The binder covered a patch of β-strands and adjoining loops on a plant (S)-ureidoglycine aminohydrolase cupin domain-containing protein. This surface mixed aromatic and aliphatic side chains with charged groups and exposed backbone. The binder was an antibody Fv, whose heavy chain (HC) and light chain (LC) are each numbered sequentially here, not by an antibody scheme. Every structure and every effect on binding was computed, not measured.

Target: MASSTTESSSSSNLRIVVQKNPSESQLNELGIKSWPKWGCSPGKYQLKFDAQETCYLLRGKVKVYPKNSSDETVEFGAGDLVIIPKGLSCTWDVSVAVDKHYKFDSS

Starting Fv: VH: QVQLQQSGSELVRPGASVKLSCKASGYTSTGYYIHWVKQRPGQGLEWIGTISLNSGSPYYDEKFKNKATLTVDTSSSTAFMQLSSLTSEDSAVYFCTRGPHPYIVNETAIYWGQGTLVTVSA VL: QAVVTQESALTTSPGETVTLTCRSSTGAITESQIVNWVQEKPDHFFTGLIGDTTNRQPGVPARFSGSLIGHKAALTITGAQTEDESVYFCALLRAGRWVFGGGTKLTVL

In silico complex, binder last:
Amino acid sequence: MASSTTESSSSSNLRIVVQKNPSESQLNELGIKSWPKWGCSPGKYQLKFDAQETCYLLRGKVKVYPKNSSDETVEFGAGDLVIIPKGLSCTWDVSVAVDKHYKFDSS
Amino acid sequence: QVQLQQSGSELVRPGASVKLSCKASGYTSTGYYIHWVKQRPGQGLEWIGTISLNSGSPYYDEKFKNKATLTVDTSSSTAFMQLSSLTSEDSAVYFCTRGPHPYIVNETAIYWGQGTLVTVSA
Amino acid sequence: QAVVTQESALTTSPGETVTLTCRSSTGAITESQIVNWVQEKPDHFFTGLIGDTTNRQPGVPARFSGSLIGHKAALTITGAQTEDESVYFCALLRAGRWVFGGGTKLTVL
């Protein structure tokens, strides 16, 4: 247990984290049903994240192309809990319309 | 061309509620947000919150979450803001604006309504 | 709880270049933030000028440009005209919320 936090502080901290099929108890603990909703049709969108976003997709299929990170493309879709880091600039290539709950981390 | 037409001025008593409207025309409602902004005389601008014309999902600044209620009627492309428990601090001009999603950057156009004056008078 | 700060007033002359700035209390404004600039003319007539820090809105004259200078966002008017006399607000997007500056009153004499 007890690992160093320096490992997660590298210049590649702009990583998208995807958790597939989180438990219902985890979703209830997060309170996702009280979060605002967002959706979009299929298409390509350019996004900037000035704060960390946690979102849970009810519908969708997305391939993300980071612009200011060396990370490879990331895919996620319906049933995924996604954490998008503060400072990420990216393109979302949406192949199935997105419907998600989302919350920005104010810090 | 995009236009936002706001409802007329309101003169109301303290403790009452008022519902302001903002009708969008000249475009589809898909993917757009209506934002509400408060301007008191001689003061700057305060962002109240936003609502998706598509999903009807509102998002508020903490200062206003117990003062304002945002709703939409998608069929008429009309956004509404209800202000409750009015006090003199609520006397202001209220604007609706239309812009892209808060963090999607490849949508550019920002349009403002003409403003609605709300006067709270004893 | 960000506070966005602008010059309260600036004076310029027709033909001069003037730069208005926008600063955040929570840190530097960088390319990862979104800044909008709006103009208020008399009788509460608001017009969007700049979106996403640098993108001039449709119909806005080319003399208006947005940029980052140091740790601030900037609105530059190159060759100011008398009709540019207005109040200019910046708005900074912070975690899905817009925070407005106090506005800069620009006088063109």

In the starting model, HC CDR-H3 lay along a target strand, with HC Tyr103 and HC Val105 making backbone hydrogen bonds to target Lys48 and Gln46. The other HC loops reached target Pro36 and Trp38, while the LC met target Lys48 and Asp50. Each mutant was built on and compared with the reference, the best design up to that point, initially the starting Fv.

HC p.Tyr103Val + LC p.Asp52Val underperformed the reference in silico by a wide margin. HC Tyr103 had packed against target Leu47, Phe49, Glu53 and Phe104 and hydrogen-bonded to Glu53 and Lys100, while LC Asp52, in CDR-L2, had formed a salt bridge with target Lys48. Valine offers neither a ring, a hydroxyl nor a charge. The mutant could not be placed reliably on the target, and the two substitutions could not be judged separately.

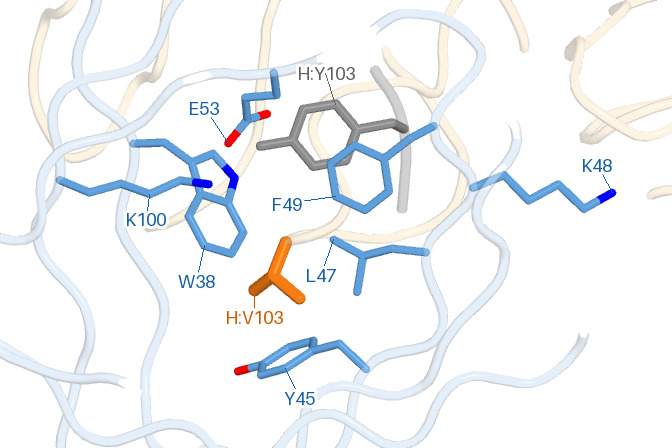
HC p.Tyr103Val laid onto the earlier pose near target Leu47, Phe49, Glu53 and Lys100, with the old side chain gray, the new one orange and the target blue. Only one of the repeated predictions is pictured each time, with dashes for its possible hydrogen bonds; some don't hold up in repeat predictions, and the text doesn't count them.

HC p.Ile104Asn left the modelled interface about level. The CDR-H3 isoleucine had touched target Trp38, Tyr45 and Leu47, whereas the polar asparagine kept only Tyr45. A new hydrogen bond from HC Tyr33 to target Trp38 may have offset the loss. The reference was retained.

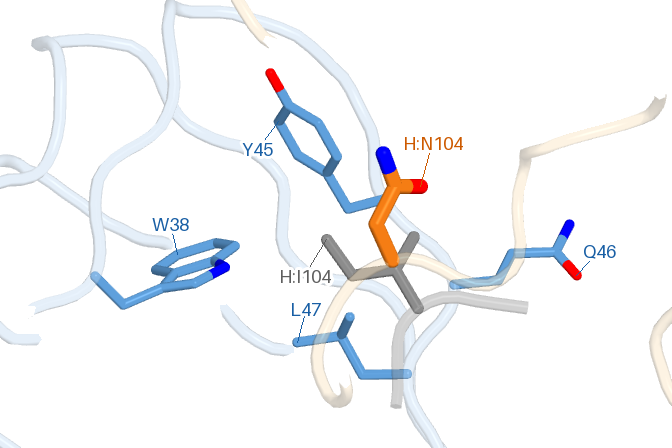
HC p.Ile104Asn beside target Trp38, Tyr45 and Leu47.

With HC p.Tyr103Leu + LC p.Asp52Thr, the modelled interface deteriorated sharply, and again no dependable binding orientation emerged. Leucine preserves some hydrophobic bulk but cannot replace the tyrosine's side-chain hydrogen bonds, and threonine is polar but cannot form a salt bridge to target Lys48. Either loss, or both, could have been responsible.

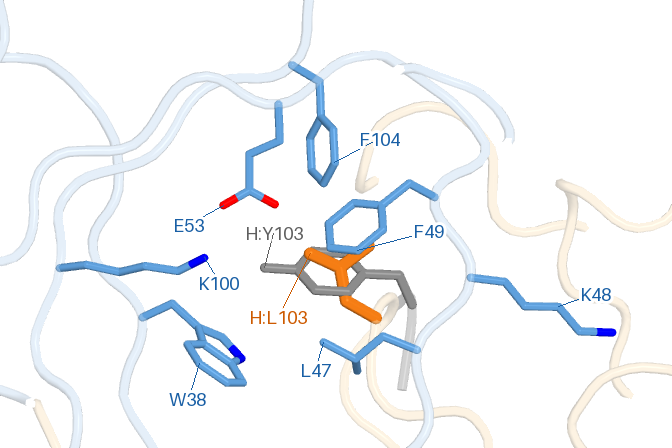
HC p.Tyr103Leu among target Leu47, Phe49, Glu53, Lys100 and Phe104.

HC p.Tyr33Glu + HC p.Asn54Phe outperformed the reference in silico and replaced it. In CDR-H1, HC Tyr33 had rested on target Trp38, while the glutamate only grazed Trp38 and Tyr102. In CDR-H2, HC Asn54 had made no lasting contact, but the phenylalanine settled on target Gly39, whose lack of a side chain leaves room for a ring. HC Ser55 also gained packing and a backbone hydrogen bond at target Lys37. These additions may have outweighed the loss of HC Tyr103's bonds to target Glu53 and Lys100, although neither substitution was tested alone.

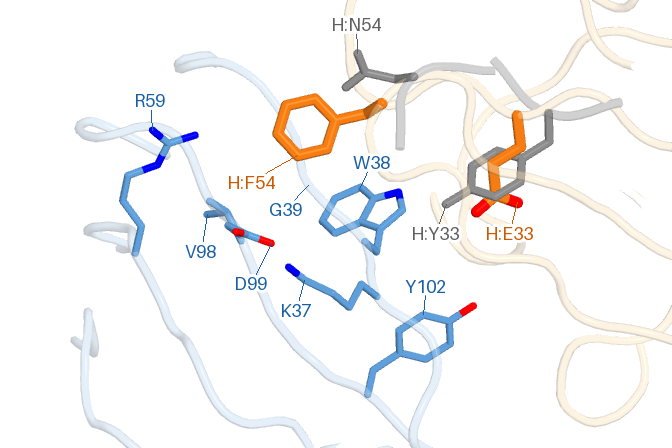
HC p.Tyr33Glu + HC p.Asn54Phe near target Lys37, Trp38, Gly39 and Tyr102.

HC p.Pro102Leu improved the modelled interface and was carried forward. The CDR-H3 proline had no consistent partner, whereas leucine reached the aromatic cluster of target Trp38, Tyr102 and Phe104. Its neighbour HC Tyr103 left target Asp50 and recovered packing on Leu47 and Glu53 and the hydrogen bond to Lys100. The gain could have come from the added packing or from releasing proline's constraint on the loop.

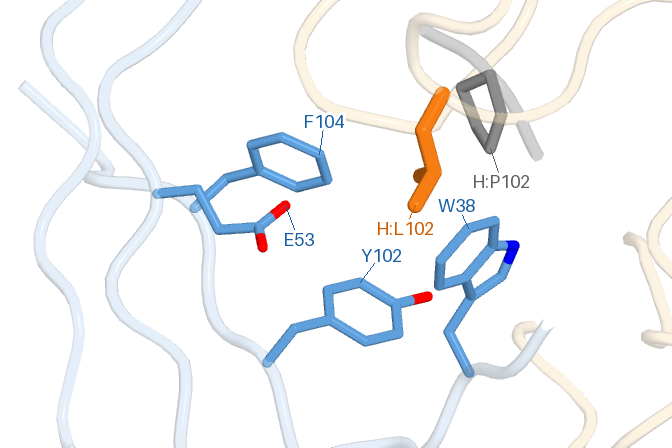
HC p.Pro102Leu facing target Trp38, Tyr102 and Phe104.

LC p.Ser32Ile + LC p.Asp52Phe underperformed in silico and was set aside. In CDR-L1, isoleucine packed on target Asp50, Lys86 and Gly87, where serine had only skimmed the surface, and elsewhere HC Glu33 gained a hydrogen bond to target Trp38. LC Phe52, however, lost both the packing and the salt bridge that aspartate had made with target Lys48. The missing charge pair was a plausible, though not isolated, cause.

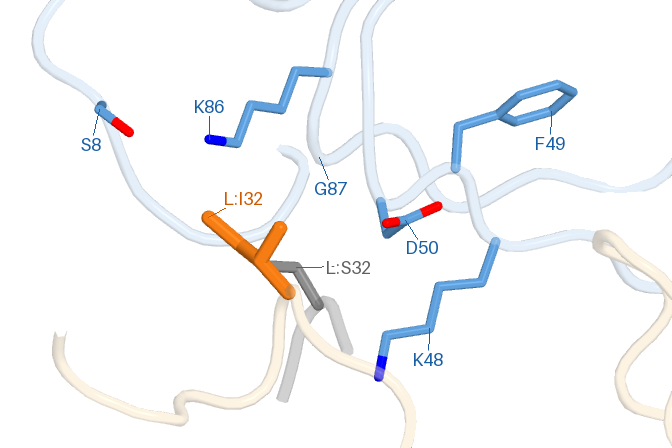
LC p.Ser32Ile near target Asp50, Lys86 and Gly87.

LC p.Gln33Asn outperformed the reference in silico and took its place. The substitution shortened a CDR-L1 amide side chain by one methylene group. Both residues merely brushed target Lys48 and Asp50, so the contacts did not explain the gain.

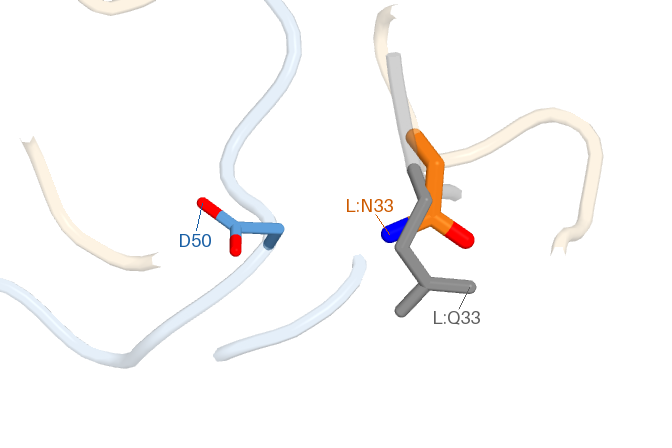
LC p.Gln33Asn near target Asp50.

The modelled interface improved with HC p.Ser52Asn, which became the reference. Serine at this CDR-H2 position had not engaged the target steadily. The longer asparagine packed on target Trp38 and Gly39 and hydrogen-bonded to the Gly39 backbone. HC Ser55 also engaged target Lys37 and Trp38, although HC His101 no longer packed on Trp38. An amide able to reach exposed backbone probably suited this strand.

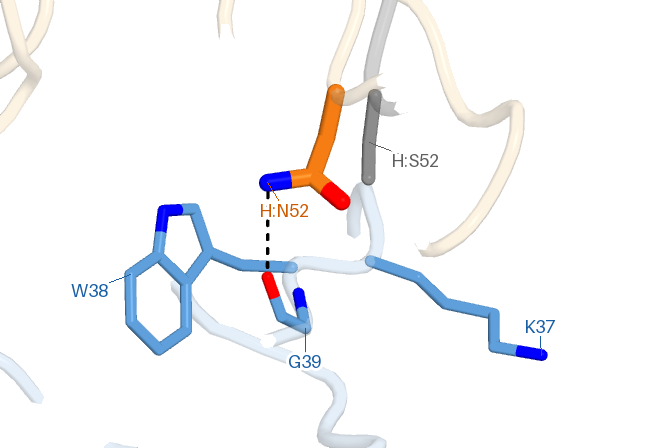
HC p.Ser52Asn beside target Lys37, Trp38 and Gly39.

LC p.Ile34Thr performed much like the reference in silico and was not adopted. The CDR-L1 isoleucine had lain against target Lys48, which the smaller threonine hardly reached, and LC Asp52 also lost its packing there. Hydrophobic cover of this lysine therefore seemed dispensable.

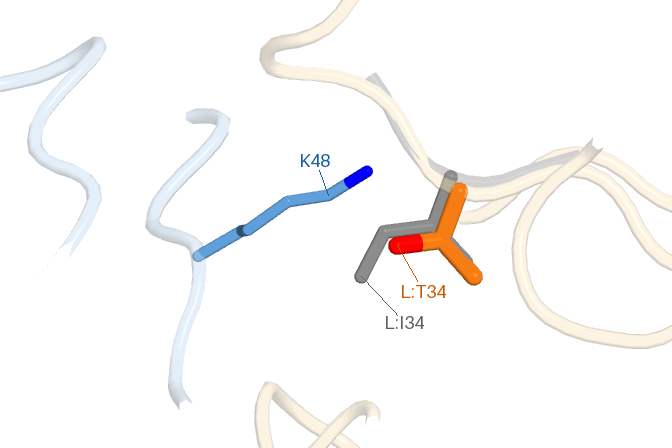
LC p.Ile34Thr beside target Lys48.

HC p.Leu102Gly made little difference to the modelled interface, so leucine stayed. Glycine gave up the packing on target Trp38 and Tyr102, and the hydrogen bond from HC Glu33 to target Trp38 disappeared too. This tolerance suggested that the earlier gain here owed more to removing proline than to adding leucine, although the surrounding design had since changed.

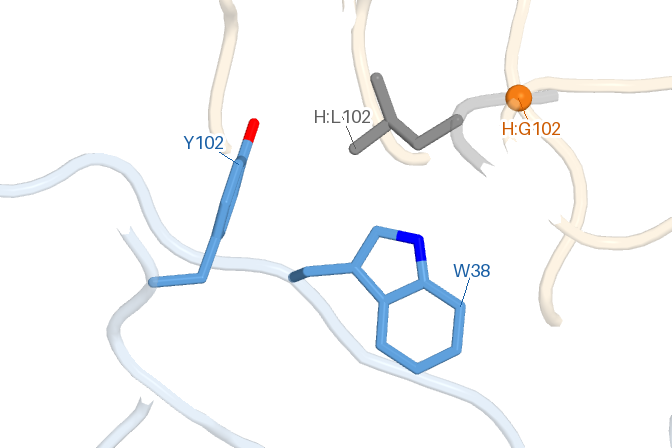
HC p.Leu102Gly near target Trp38 and Tyr102.

HC p.Leu102Val roughly matched the reference in silico and did not displace it. Valine touched target Phe104 instead of Trp38 and Tyr102, and HC Tyr103 lost its hydrogen bond to target Glu53. The position evidently accepted side chains of quite different sizes.

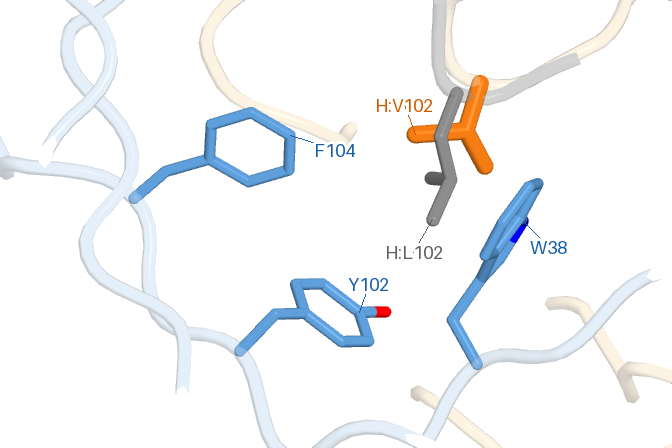
HC p.Leu102Val near target Trp38, Tyr102 and Phe104.

LC p.Leu93Ser caused the modelled interface to deteriorate severely and was discarded. The CDR-L3 leucine had made only marginal contact with target Asp50, and serine made no steady contact. Yet HC Glu33, Asn52 and Ser55 all lost interactions with target Trp38, while the HC Gly31 backbone gained a hydrogen bond to it. These distant changes suggested that the leucine supported the arrangement of the binding loops from within the Fv.

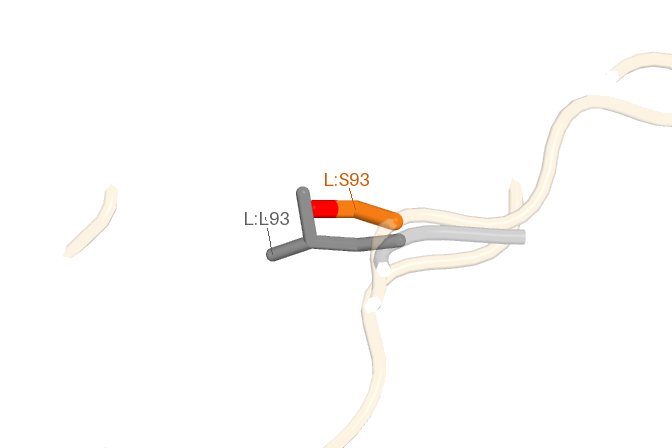
LC p.Leu93Ser, with the old binder laid onto the new pose and no target residue close enough to be drawn.

HC p.Glu33Phe underperformed in silico, and glutamate was kept. Phenylalanine traded the hydrogen bond to target Trp38 for packing, and HC His101 returned to that tryptophan. Meanwhile HC Asn52 lost its packing on target Trp38 and Gly39, and HC Phe54 left target Cys40. Because the glutamate's bond had been lost at little cost in the HC Gly102 mutant, crowding of CDR-H2 by the ring seemed the likelier explanation.

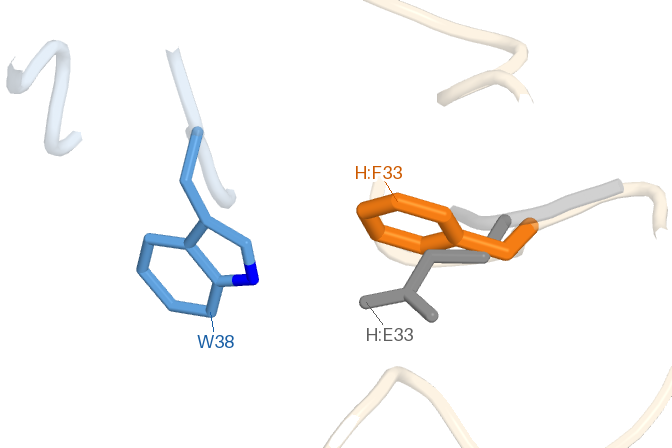
HC p.Glu33Phe against target Trp38.

With HC p.Thr30Ile, the modelled interface was essentially unchanged, and the reference stood. Both β-branched residues packed on target Tyr45 from CDR-H1, so exchanging a hydroxyl for more hydrocarbon won no new partner. HC Asn52 lost its packing on target Gly39 without evident cost.

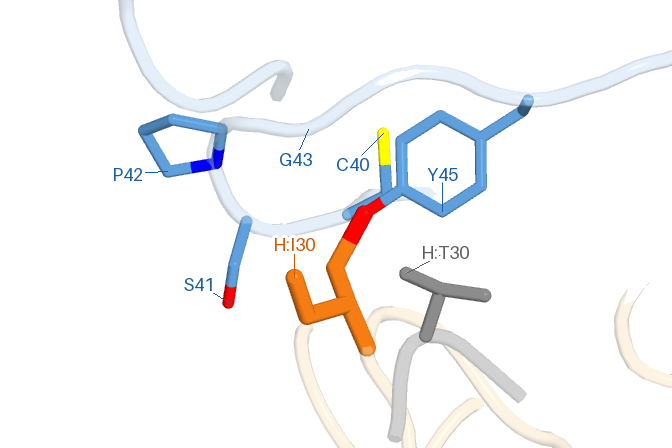
HC p.Thr30Ile near target Ser41, Pro42 and Tyr45.

LC p.Arg94Lys was about even with the reference in silico and was not retained. The CDR-L3 arginine, which had begun in a salt bridge with target Asp50, by now hydrogen-bonded to the backbone of the terminal target Ser107. Lysine kept the charge but only grazed Asp50, suggesting that the bond to the chain end contributed little.

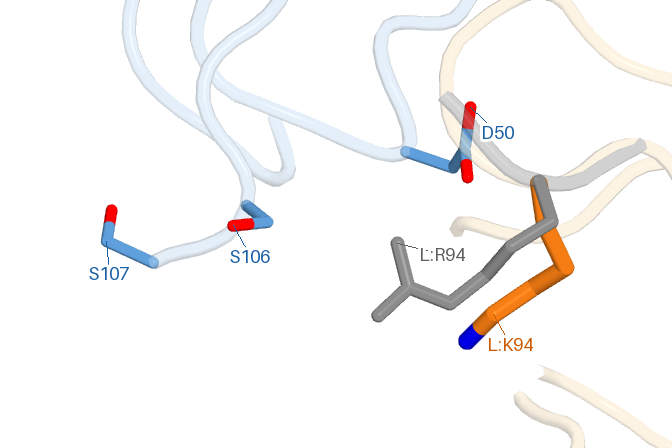
LC p.Arg94Lys near target Asp50 and Ser107.

HC p.Leu53Pro + HC p.Asn106Gln underperformed in silico and was dropped. In CDR-H3, glutamine preserved asparagine's packing on target Tyr45 and Gln46 and its hydrogen bond to the Gln46 backbone, but lost the bond to the Lys44 backbone. Neither residue at HC position 53 contacted the target steadily, though proline may have distorted CDR-H2, since HC Asn52 and Tyr59 lost packing on target Gly39 and Pro36, respectively. The two effects could not be separated.

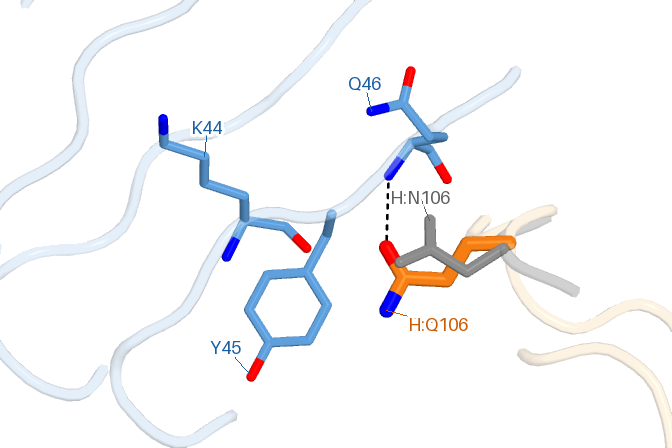
HC p.Asn106Gln beside target Lys44, Tyr45 and Gln46.

The modelled interface deteriorated with LC p.Asn33Tyr, so asparagine remained. Tyrosine packed on target Asp50, which asparagine had scarcely touched, but HC Asn52 and Tyr59 lost packing on target Gly39 and Pro36. A bulky ring at this edge may have shifted the Fv, consistent with the smallest of the three residues examined here faring best.

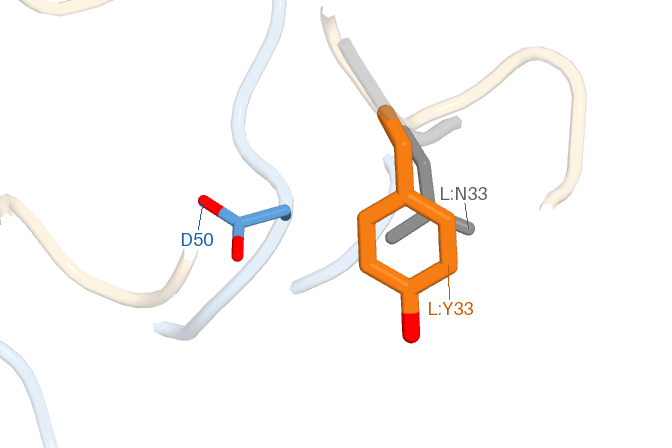
LC p.Asn33Tyr beside target Asp50.

The best design overall carried HC p.Tyr33Glu + HC p.Ser52Asn + HC p.Asn54Phe + HC p.Pro102Leu + LC p.Gln33Asn. It far outperformed the starting Fv in silico, and its interface was predicted with confidence.

Final Fv: VH: QVQLQQSGSELVRPGASVKLSCKASGYTSTGYEIHWVKQRPGQGLEWIGTINLFSGSPYYDEKFKNKATLTVDTSSSTAFMQLSSLTSEDSAVYFCTRGPHLYIVNETAIYWGQGTLVTVSA VL: QAVVTQESALTTSPGETVTLTCRSSTGAITESNIVNWVQEKPDHFFTGLIGDTTNRQPGVPARFSGSLIGHKAALTITGAQTEDESVYFCALLRAGRWVFGGGTKLTVL

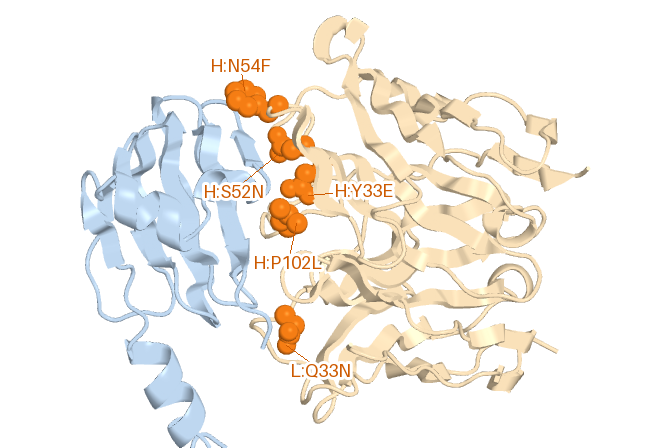
The final complex, with the target pale blue, the binder pale orange and side chains that differ from the start as orange spheres.

The predictions favored a binder that paired CDR-H3 with the target backbone at Gln46 and Lys48, with HC Asn106 also reaching Lys44. They favored a tyrosine at HC 103, packed among target Trp38, Leu47, Phe49 and Phe104 and bonded to Glu53 and Lys100, together with an aspartate at LC 52 opposite target Lys48, although these two positions were only ever changed in pairs of substitutions. Along target Lys37 to Ser41, the preferred arrangement was an asparagine at HC 52 and serines at HC 55 and 57 bonding to backbone, an aromatic ring at HC 54, and glutamate rather than phenylalanine at HC 33. A small amide suited LC 33, and LC 93 was best left as leucine. HC 30, 102 and 104 and LC 34 and 94 tolerated change. The models argued against proline at HC 102, aromatic bulk at position 33 of either chain, and giving up the central tyrosine and the salt bridge together.